Q: How does a binder grip a mostly helical site where acidic side chains, which are costly to strip of water, lie among aromatic and aliphatic ones? The target is a DUF6869 domain-containing protein from Arenicella xantha, and the binder is a nanobody.

Target sequence: MAYAEGVEHDPSNEAIQEFIDVTYDEPEISWKAILEIMSRGPNERVIGALSAGPLEDIIHYHGDAFIERIEEQARNDPSFRHLLGGVWRGGSIEIWNRVIKARNYKSW

Starting nanobody: DVQLQESGGGLVQAGGSLRLSCAASGSISSFFRTGWWRQAPGKEREFVARINLFGRPVLADSVKGRFTISIDSAENTLALQMNRLKPEDTAVYYCFAWDGTMYWGQGTQVTVSS

Predicted starting complex, target first:
Amino acid sequence: MAYAEGVEHDPSNEAIQEFIDVTYDEPEISWKAILEIMSRGPNERVIGALSAGPLEDIIHYHGDAFIERIEEQARNDPSFRHLLGGVWRGGSIEIWNRVIKARNYKSW
Amino acid sequence: DVQLQESGGGLVQAGGSLRLSCAASGSISSFFRTGWWRQAPGKEREFVARINLFGRPVLADSVKGRFTISIDSAENTLALQMNRLKPEDTAVYYCFAWDGTMYWGQGTQVTVSS
Repeated sequence: MAYAEGVEHDPSNEAIQEFIDVTYDEPEISWKAILEIMSRGPNERVIGALSAGPLEDIIHYHGDAFIERIEEQARNDPSFRHLLGGVWRGGSIEIWNRVIKARNYKSW
Repeated sequence: DVQLQESGGGLVQAGGSLRLSCAASGSISSFFRTGWWRQAPGKEREFVARINLFGRPVLADSVKGRFTISIDSAENTLALQMNRLKPEDTAVYYCFAWDGTMYWGQGTQVTVSS
């Protein structure tokens, strides 16, 4: 029933499309999806979309619930620290300061 | 090269409304963020609002409840609906788009008279 697009097959595009189908009212699902996509070694376009979209939205709307997990993931995963570098200011000042520290004050 | 063009600025009385539009030369859905900044005379540029490719907005506290940001995919435009305007909203409003590179429009003047 679902059509495959005529676009050349790119696993990173498929991951982005799956994520678009997930609602932001479910931040736990979004969090797991971000980590799964990052584990696949995505290209820079996917990384940009994840940082500007679901990760930034989690920080802005659900920062209190996720900040400790964000900090822990950033400590243990250089790719996730890089992903945080694309997030623009969001959440409370307290949350934002912790995000900046978690990414070693690096942005891209 | 990406080009952004604002429209809809003008003079309005306090309490009134304006709708700004930003047209892009390429597909607006290709950007990860689009939005608006403003600059009043003698002040630094100030964030107003942005919307990401997933349709989630972020608005500055000073405009929350009064301004709405949206993308019209059919018209390939970004819009800023500005309600209950105040003299403090007087500024040049700049559209921006970001896909890893920052693009700016030329700006449109909004003047709110008391």

A: Any binder has to balance covering nonpolar surface against leaving charges without partners. All structures and outcomes here are computed rather than measured, so each verdict on binding is a prediction. Numbering runs sequentially along each chain, with no antibody scheme. Each variant is built from and compared with the reference, the best design so far.

Q: What comes of S to F at position 30, R to I at position 50 and F to T at position 54?

A: In CDR1, S30 grazes target R45. In CDR2, R50 forms a salt bridge with target E56, rests on W88 and hydrogen-bonds to the R89 backbone, while F54 lies against target I20, Y24 and P54. The combination is predicted to be strongly deleterious. No reliable bound arrangement emerges, and the blame cannot be divided among the swaps.

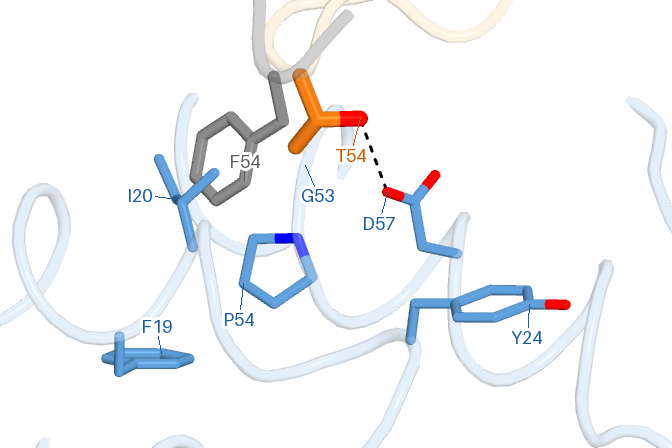
F to T at position 54 is shown near target I20, Y24 and P54, with the old side chain gray, the new one orange and target residues blue. The close-ups each come from a single predicted structure, whose polar contacts are dashed; the text follows the consensus of the predictions, so the two can differ.

Q: And V to F at position 58?

A: This CDR2 valine sits against target H60. The swap is predicted to be beneficial, and the variant becomes the reference. The ring meets target G90 instead, and binder L53 and F54 gain contact with target A49, although binder P57 loses its backbone hydrogen bond to target Y61. The benefit may come from this redistributed packing.

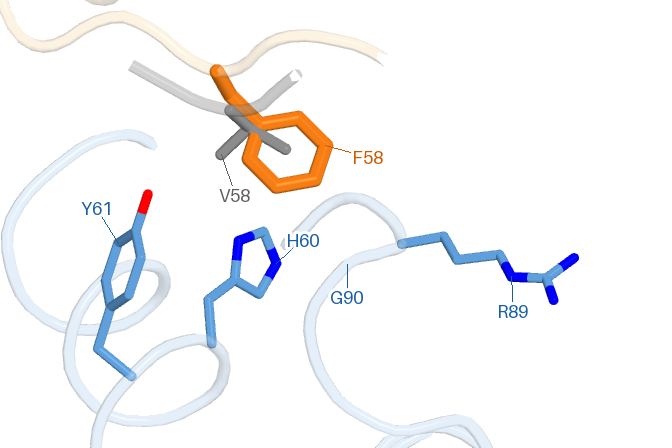
V to F at position 58 is shown with target H60, Y61, R89 and G90.

Q: What about S to D at position 30?

A: The serine only brushes target R45. The change is predicted to be neutral, so the reference stands. D30 hydrogen-bonds to target R45 through its own backbone, an interaction that needs no acidic side chain.

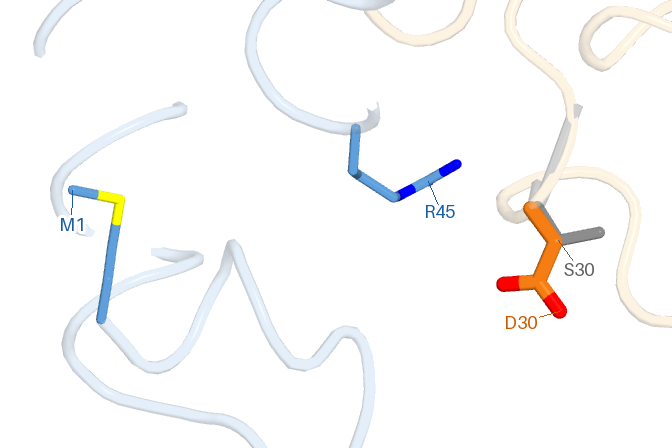
S to D at position 30 appears beside target M1 and R45.

Q: Suppose S to D at position 30 comes with G to R at position 55 and F to L at position 58?

A: S30 grazes target R45, G55 in CDR2 has no lasting partner, and F58 touches target G90. This variant is predicted to be strongly beneficial, and all three swaps carry forward into the new reference. L58 settles against target H60, while D30 still only grazes the target and R55 finds no stable contact. The nanobody shifts: R50 leaves target W88 and gains a salt bridge to D57 and a hydrogen bond to the A52 backbone. Binder R56 gives up its own bridge to target D57, and F54 reaches target Q17. The rearrangement may explain the gain, but no single swap can claim it.

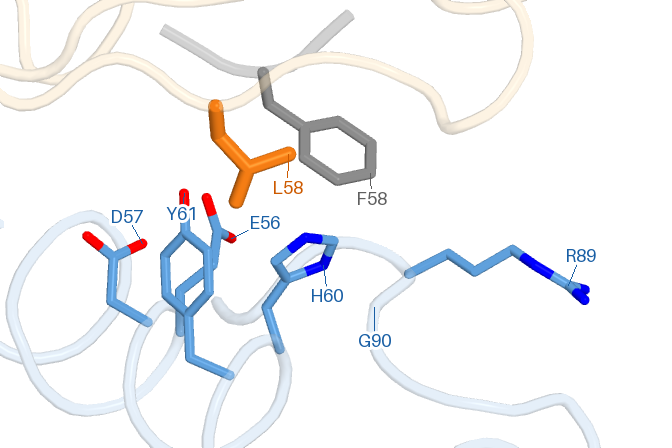
F to L at position 58 is shown among target D57, H60, Y61 and G90.

Q: What does reverting D to S at position 30 do?

A: The aspartate makes only glancing contact with target R45. Reversion is predicted to be deleterious, so D30 stays. Serine touches the target just as lightly, and the contacts do not explain why the choice matters in this background.

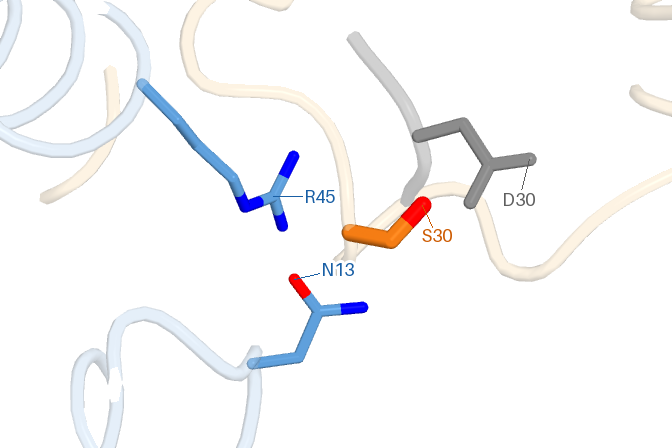
D to S at position 30 is drawn with target N13 and R45.

Q: How does R to V at position 50 fare?

A: The arginine pairs with target E56 and D57 and hydrogen-bonds to the A52 backbone. Replacing it is predicted to be strongly deleterious. The binder repositions, with valine against target W88. That nonpolar contact probably cannot make up for losing a positive charge beside the acids.

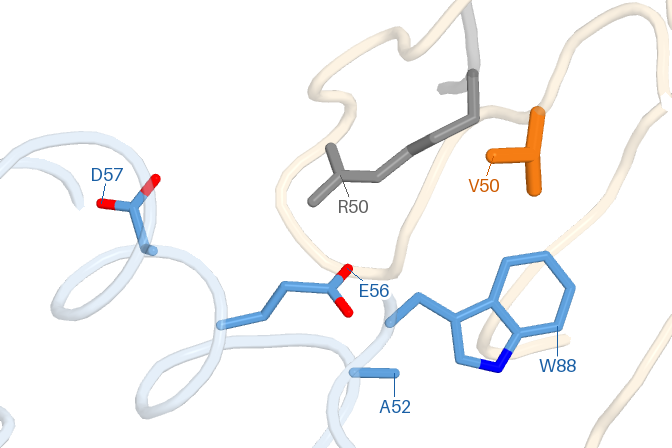
R to V at position 50 is shown with target A52, E56, D57 and W88.

Q: What of R to K at position 33, R to Y at position 56 and F to T at position 96?

A: R33 in CDR1 lies against target A52 and W88, bridges to E56 and hydrogen-bonds to the G86 backbone. R56 in CDR2 pairs with target D21 and D25, bonds to the D21 backbone and leans on Y24. F96 in CDR3 rests on target W88. Together the swaps are predicted to be strongly deleterious. K33 keeps the arginine's contacts, but Y56 trades the salt bridges for contact with target I20 and a hydrogen bond to D21, and T96 hardly reaches target W88. Positions 56 and 96 look the likelier causes, though neither is isolated here.

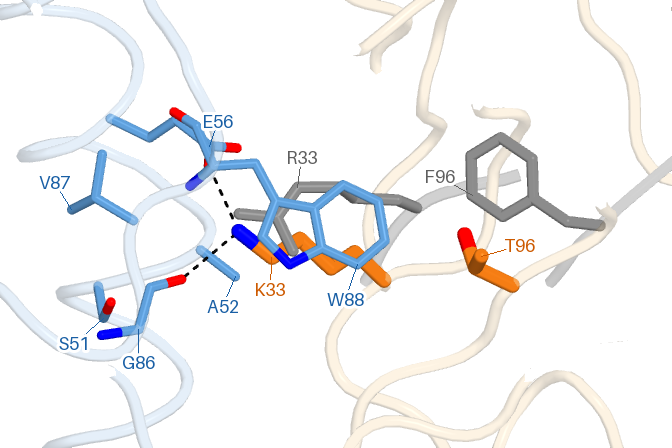
R to K at position 33 and F to T at position 96 appear with target A52, E56, G86 and W88.

Q: And D to S at position 30, F to L at position 32 and L to T at position 58?

A: D30 brushes target R45, F32 in CDR1 covers target R45, G48 and A49, and L58 meets target H60. The set is predicted to be strongly deleterious. The S30 backbone bonds to target R45, but L32 retains only target G48 and A49, and T58 has no steady partner. Binder R50 also loses its bridge to target D57. Reduced packing plausibly adds to the cost already seen for serine.

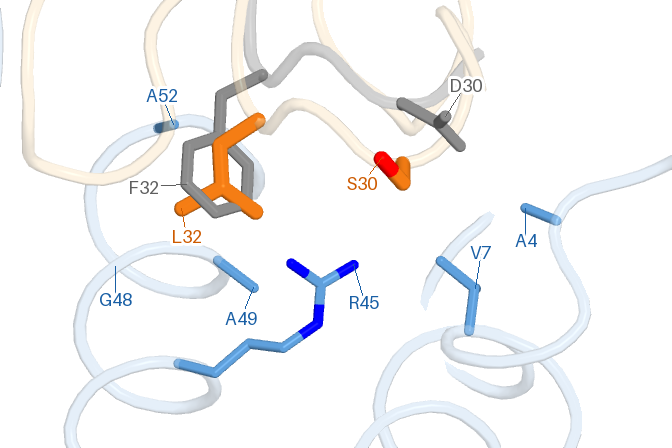
F to L at position 32 and D to S at position 30 are shown near target R45, G48 and A49.

Q: What happens with D to Q at position 30?

A: Again the aspartate just skims target R45. Glutamine is predicted to be neutral, and the reference keeps D30. Q30 touches target E8 and bonds to target R45 through its own backbone. This suggests that a negative charge is not essential here.

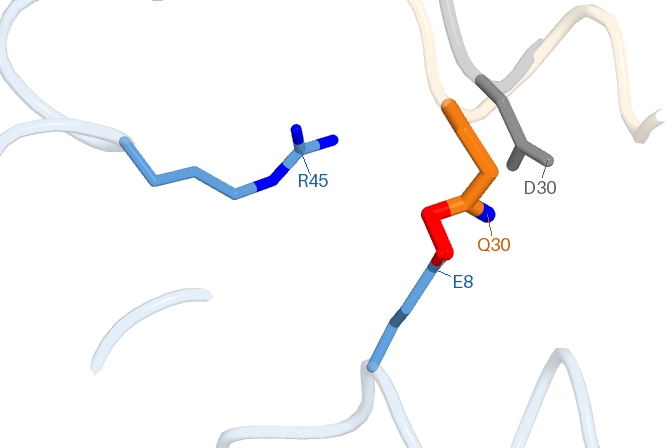
D to Q at position 30 is drawn beside target E8 and R45.

Q: How about F to D at position 54?

A: The ring nestles among target Q17, I20, D21, Y24, A49 and G53. This swap is predicted to be strongly deleterious. In a shifted complex, the aspartate touches target I20 and sits close to the like-charged D57. Lost packing and charge repulsion probably both contribute.

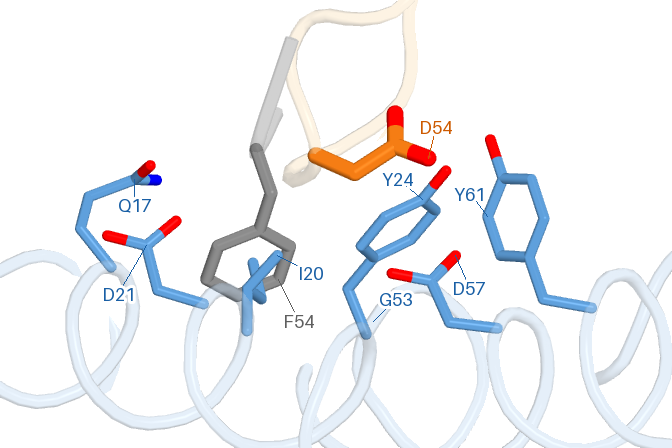
F to D at position 54 is shown among target Q17, I20, D21, Y24 and D57.

Q: What if D to E at position 30 joins F to S at position 32 and R to V at position 50?

A: D30 grazes target R45, F32 covers target R45, G48 and A49, and R50 engages target A52, E56 and D57. The result is predicted to be strongly deleterious, with no dependable placement of the binder. V50 is costly even alone, and losing the ring may compound that.

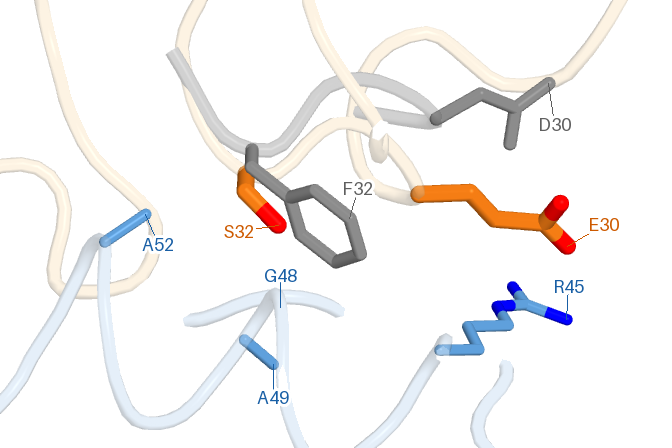
F to S at position 32 and D to E at position 30 appear with target R45, G48, A49 and A52.

Q: What does R to G at position 33 do?

A: This arginine links target A52, E56, G86 and W88. Its removal is predicted to be strongly deleterious, leaving no trustworthy picture of the complex. The likely reason is that glycine gives up charge, packing and side-chain hydrogen bonding at once, and it may also loosen the backbone.

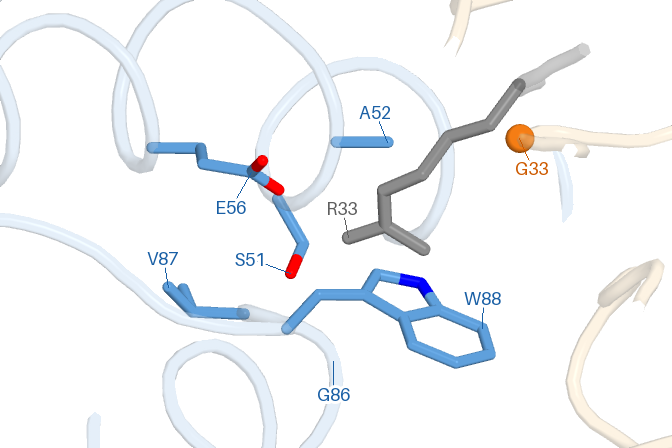
R to G at position 33 is shown with target A52, E56, G86 and W88.

Q: And R to L at position 56, L to R at position 58 and F to L at position 96?

A: R56 holds target D21, Y24 and D25, L58 touches target H60, and F96 meets target W88. This variant is predicted to be strongly deleterious. Its binding geometry is too uncertain to read, but an arginine at position 58 evidently does not offset what is removed.

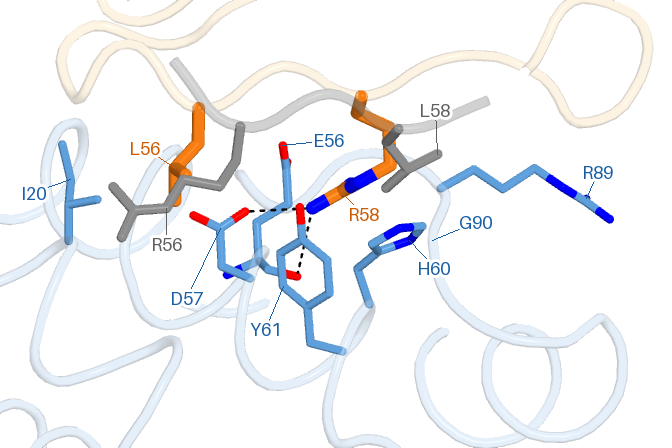
L to R at position 58 and R to L at position 56 are drawn near target I20, D57, H60 and Y61.

Q: What about R to Y at position 56 by itself?

A: The arginine bridges to target D21 and D25 while lying on Y24. On its own, the swap is predicted to be strongly deleterious. The binder moves, and tyrosine contacts target I20, Y24, D57 and Y61, with a hydrogen bond to the I20 backbone. Even this broad packing seems a poor substitute for charge pairing.

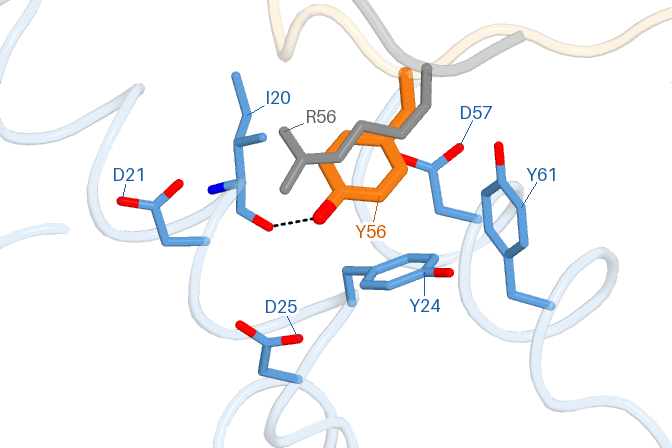
R to Y at position 56 is shown among target I20, D21, Y24 and D25.

Q: What follows from N to K at position 52, L to Q at position 53 and F to N at position 54?

A: Within CDR2, N52 hydrogen-bonds to target Y24 and the A52 backbone, L53 skims target Q17 and A49, and F54 fills the patch around target I20 and Y24. The trio is predicted to be strongly deleterious. In a shifted complex, K52 bridges to target E56 and D57, but binder R50 loses its bridge to D57. Q53 makes only light contacts and N54 none that persist. Perhaps the lysine merely competes with R50 while the ring's packing goes unreplaced.

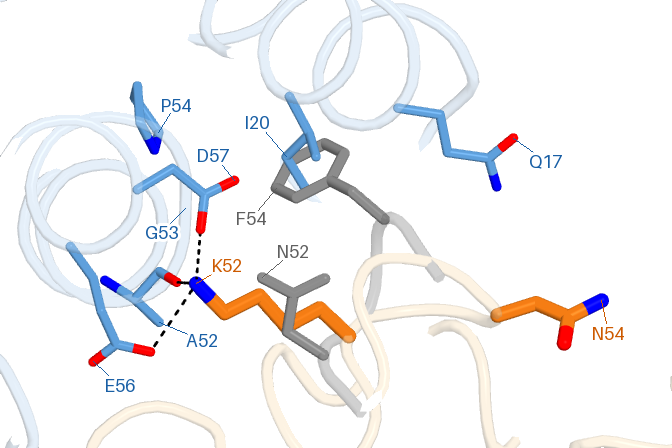
N to K at position 52 and F to N at position 54 appear with target I20, A52, E56 and D57.

Q: How do R to I at position 33, F to H at position 54 and F to H at position 96 fare?

A: R33 engages target A52, E56, G86 and W88, F54 occupies the patch around target I20, and F96 rests on target W88. These swaps are predicted to be strongly deleterious, and no convincing complex results. Losing the arginine could suffice, so the histidines cannot be judged separately.

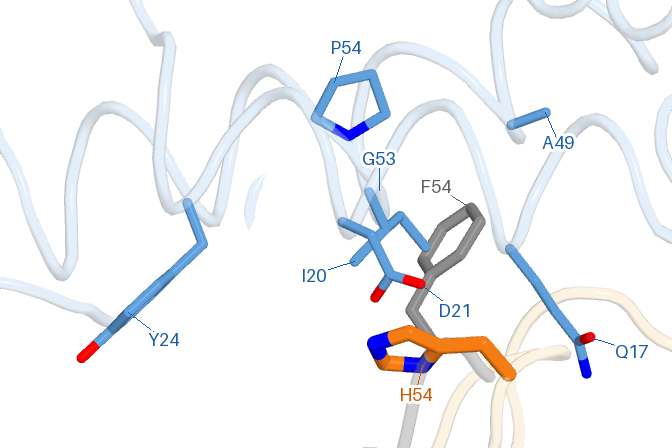
F to H at position 54 is shown among target Q17, I20, D21, Y24 and A49.

Q: Which design is best overall?

A: It is the variant with S to D at position 30, G to R at position 55 and V to L at position 58, the leucine arriving by way of phenylalanine. Relative to the start, this set is predicted to be strongly beneficial, and the interface is modelled with confidence.

Final nanobody: DVQLQESGGGLVQAGGSLRLSCAASGSISDFFRTGWWRQAPGKEREFVARINLFRRPLLADSVKGRFTISIDSAENTLALQMNRLKPEDTAVYYCFAWDGTMYWGQGTQVTVSS

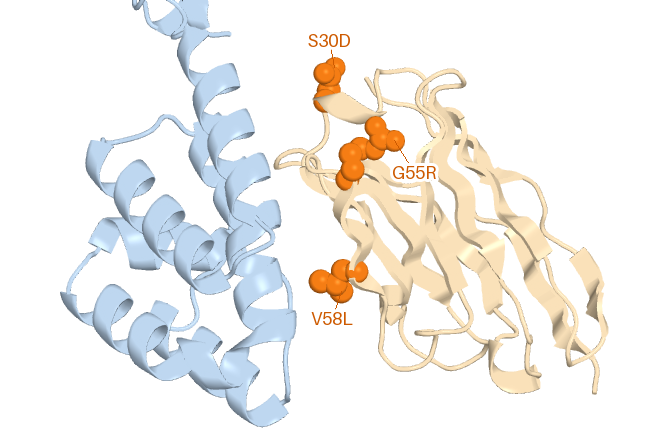
The whole final complex shows the target in pale blue and the binder in pale orange, with side chains that differ from the start as orange spheres.

Q: So what does this target want from a binder?

A: The predictions favor arginines facing its acids: binder R33 at target E56, R50 at target E56 and D57, and R56 at target D21 and D25. They also favor a nonpolar ring, binder F54, against target I20 and Y24. Single swaps support each of these positions.

The evidence is less direct for binder F32 over target G48 and A49, for N52 as a hydrogen-bonding partner, and for a hydrophobic residue at position 58. Binder F96, W98 and M102 surround target W88, though F96 changes only alongside other swaps and the other two are untested. At binder position 30, aspartate or glutamine suits the final background better than serine.

The predictions disfavor trading those arginines for uncharged residues, placing an acid at position 54 near target D57, and combinations that shrink the contacting rings or make them polar.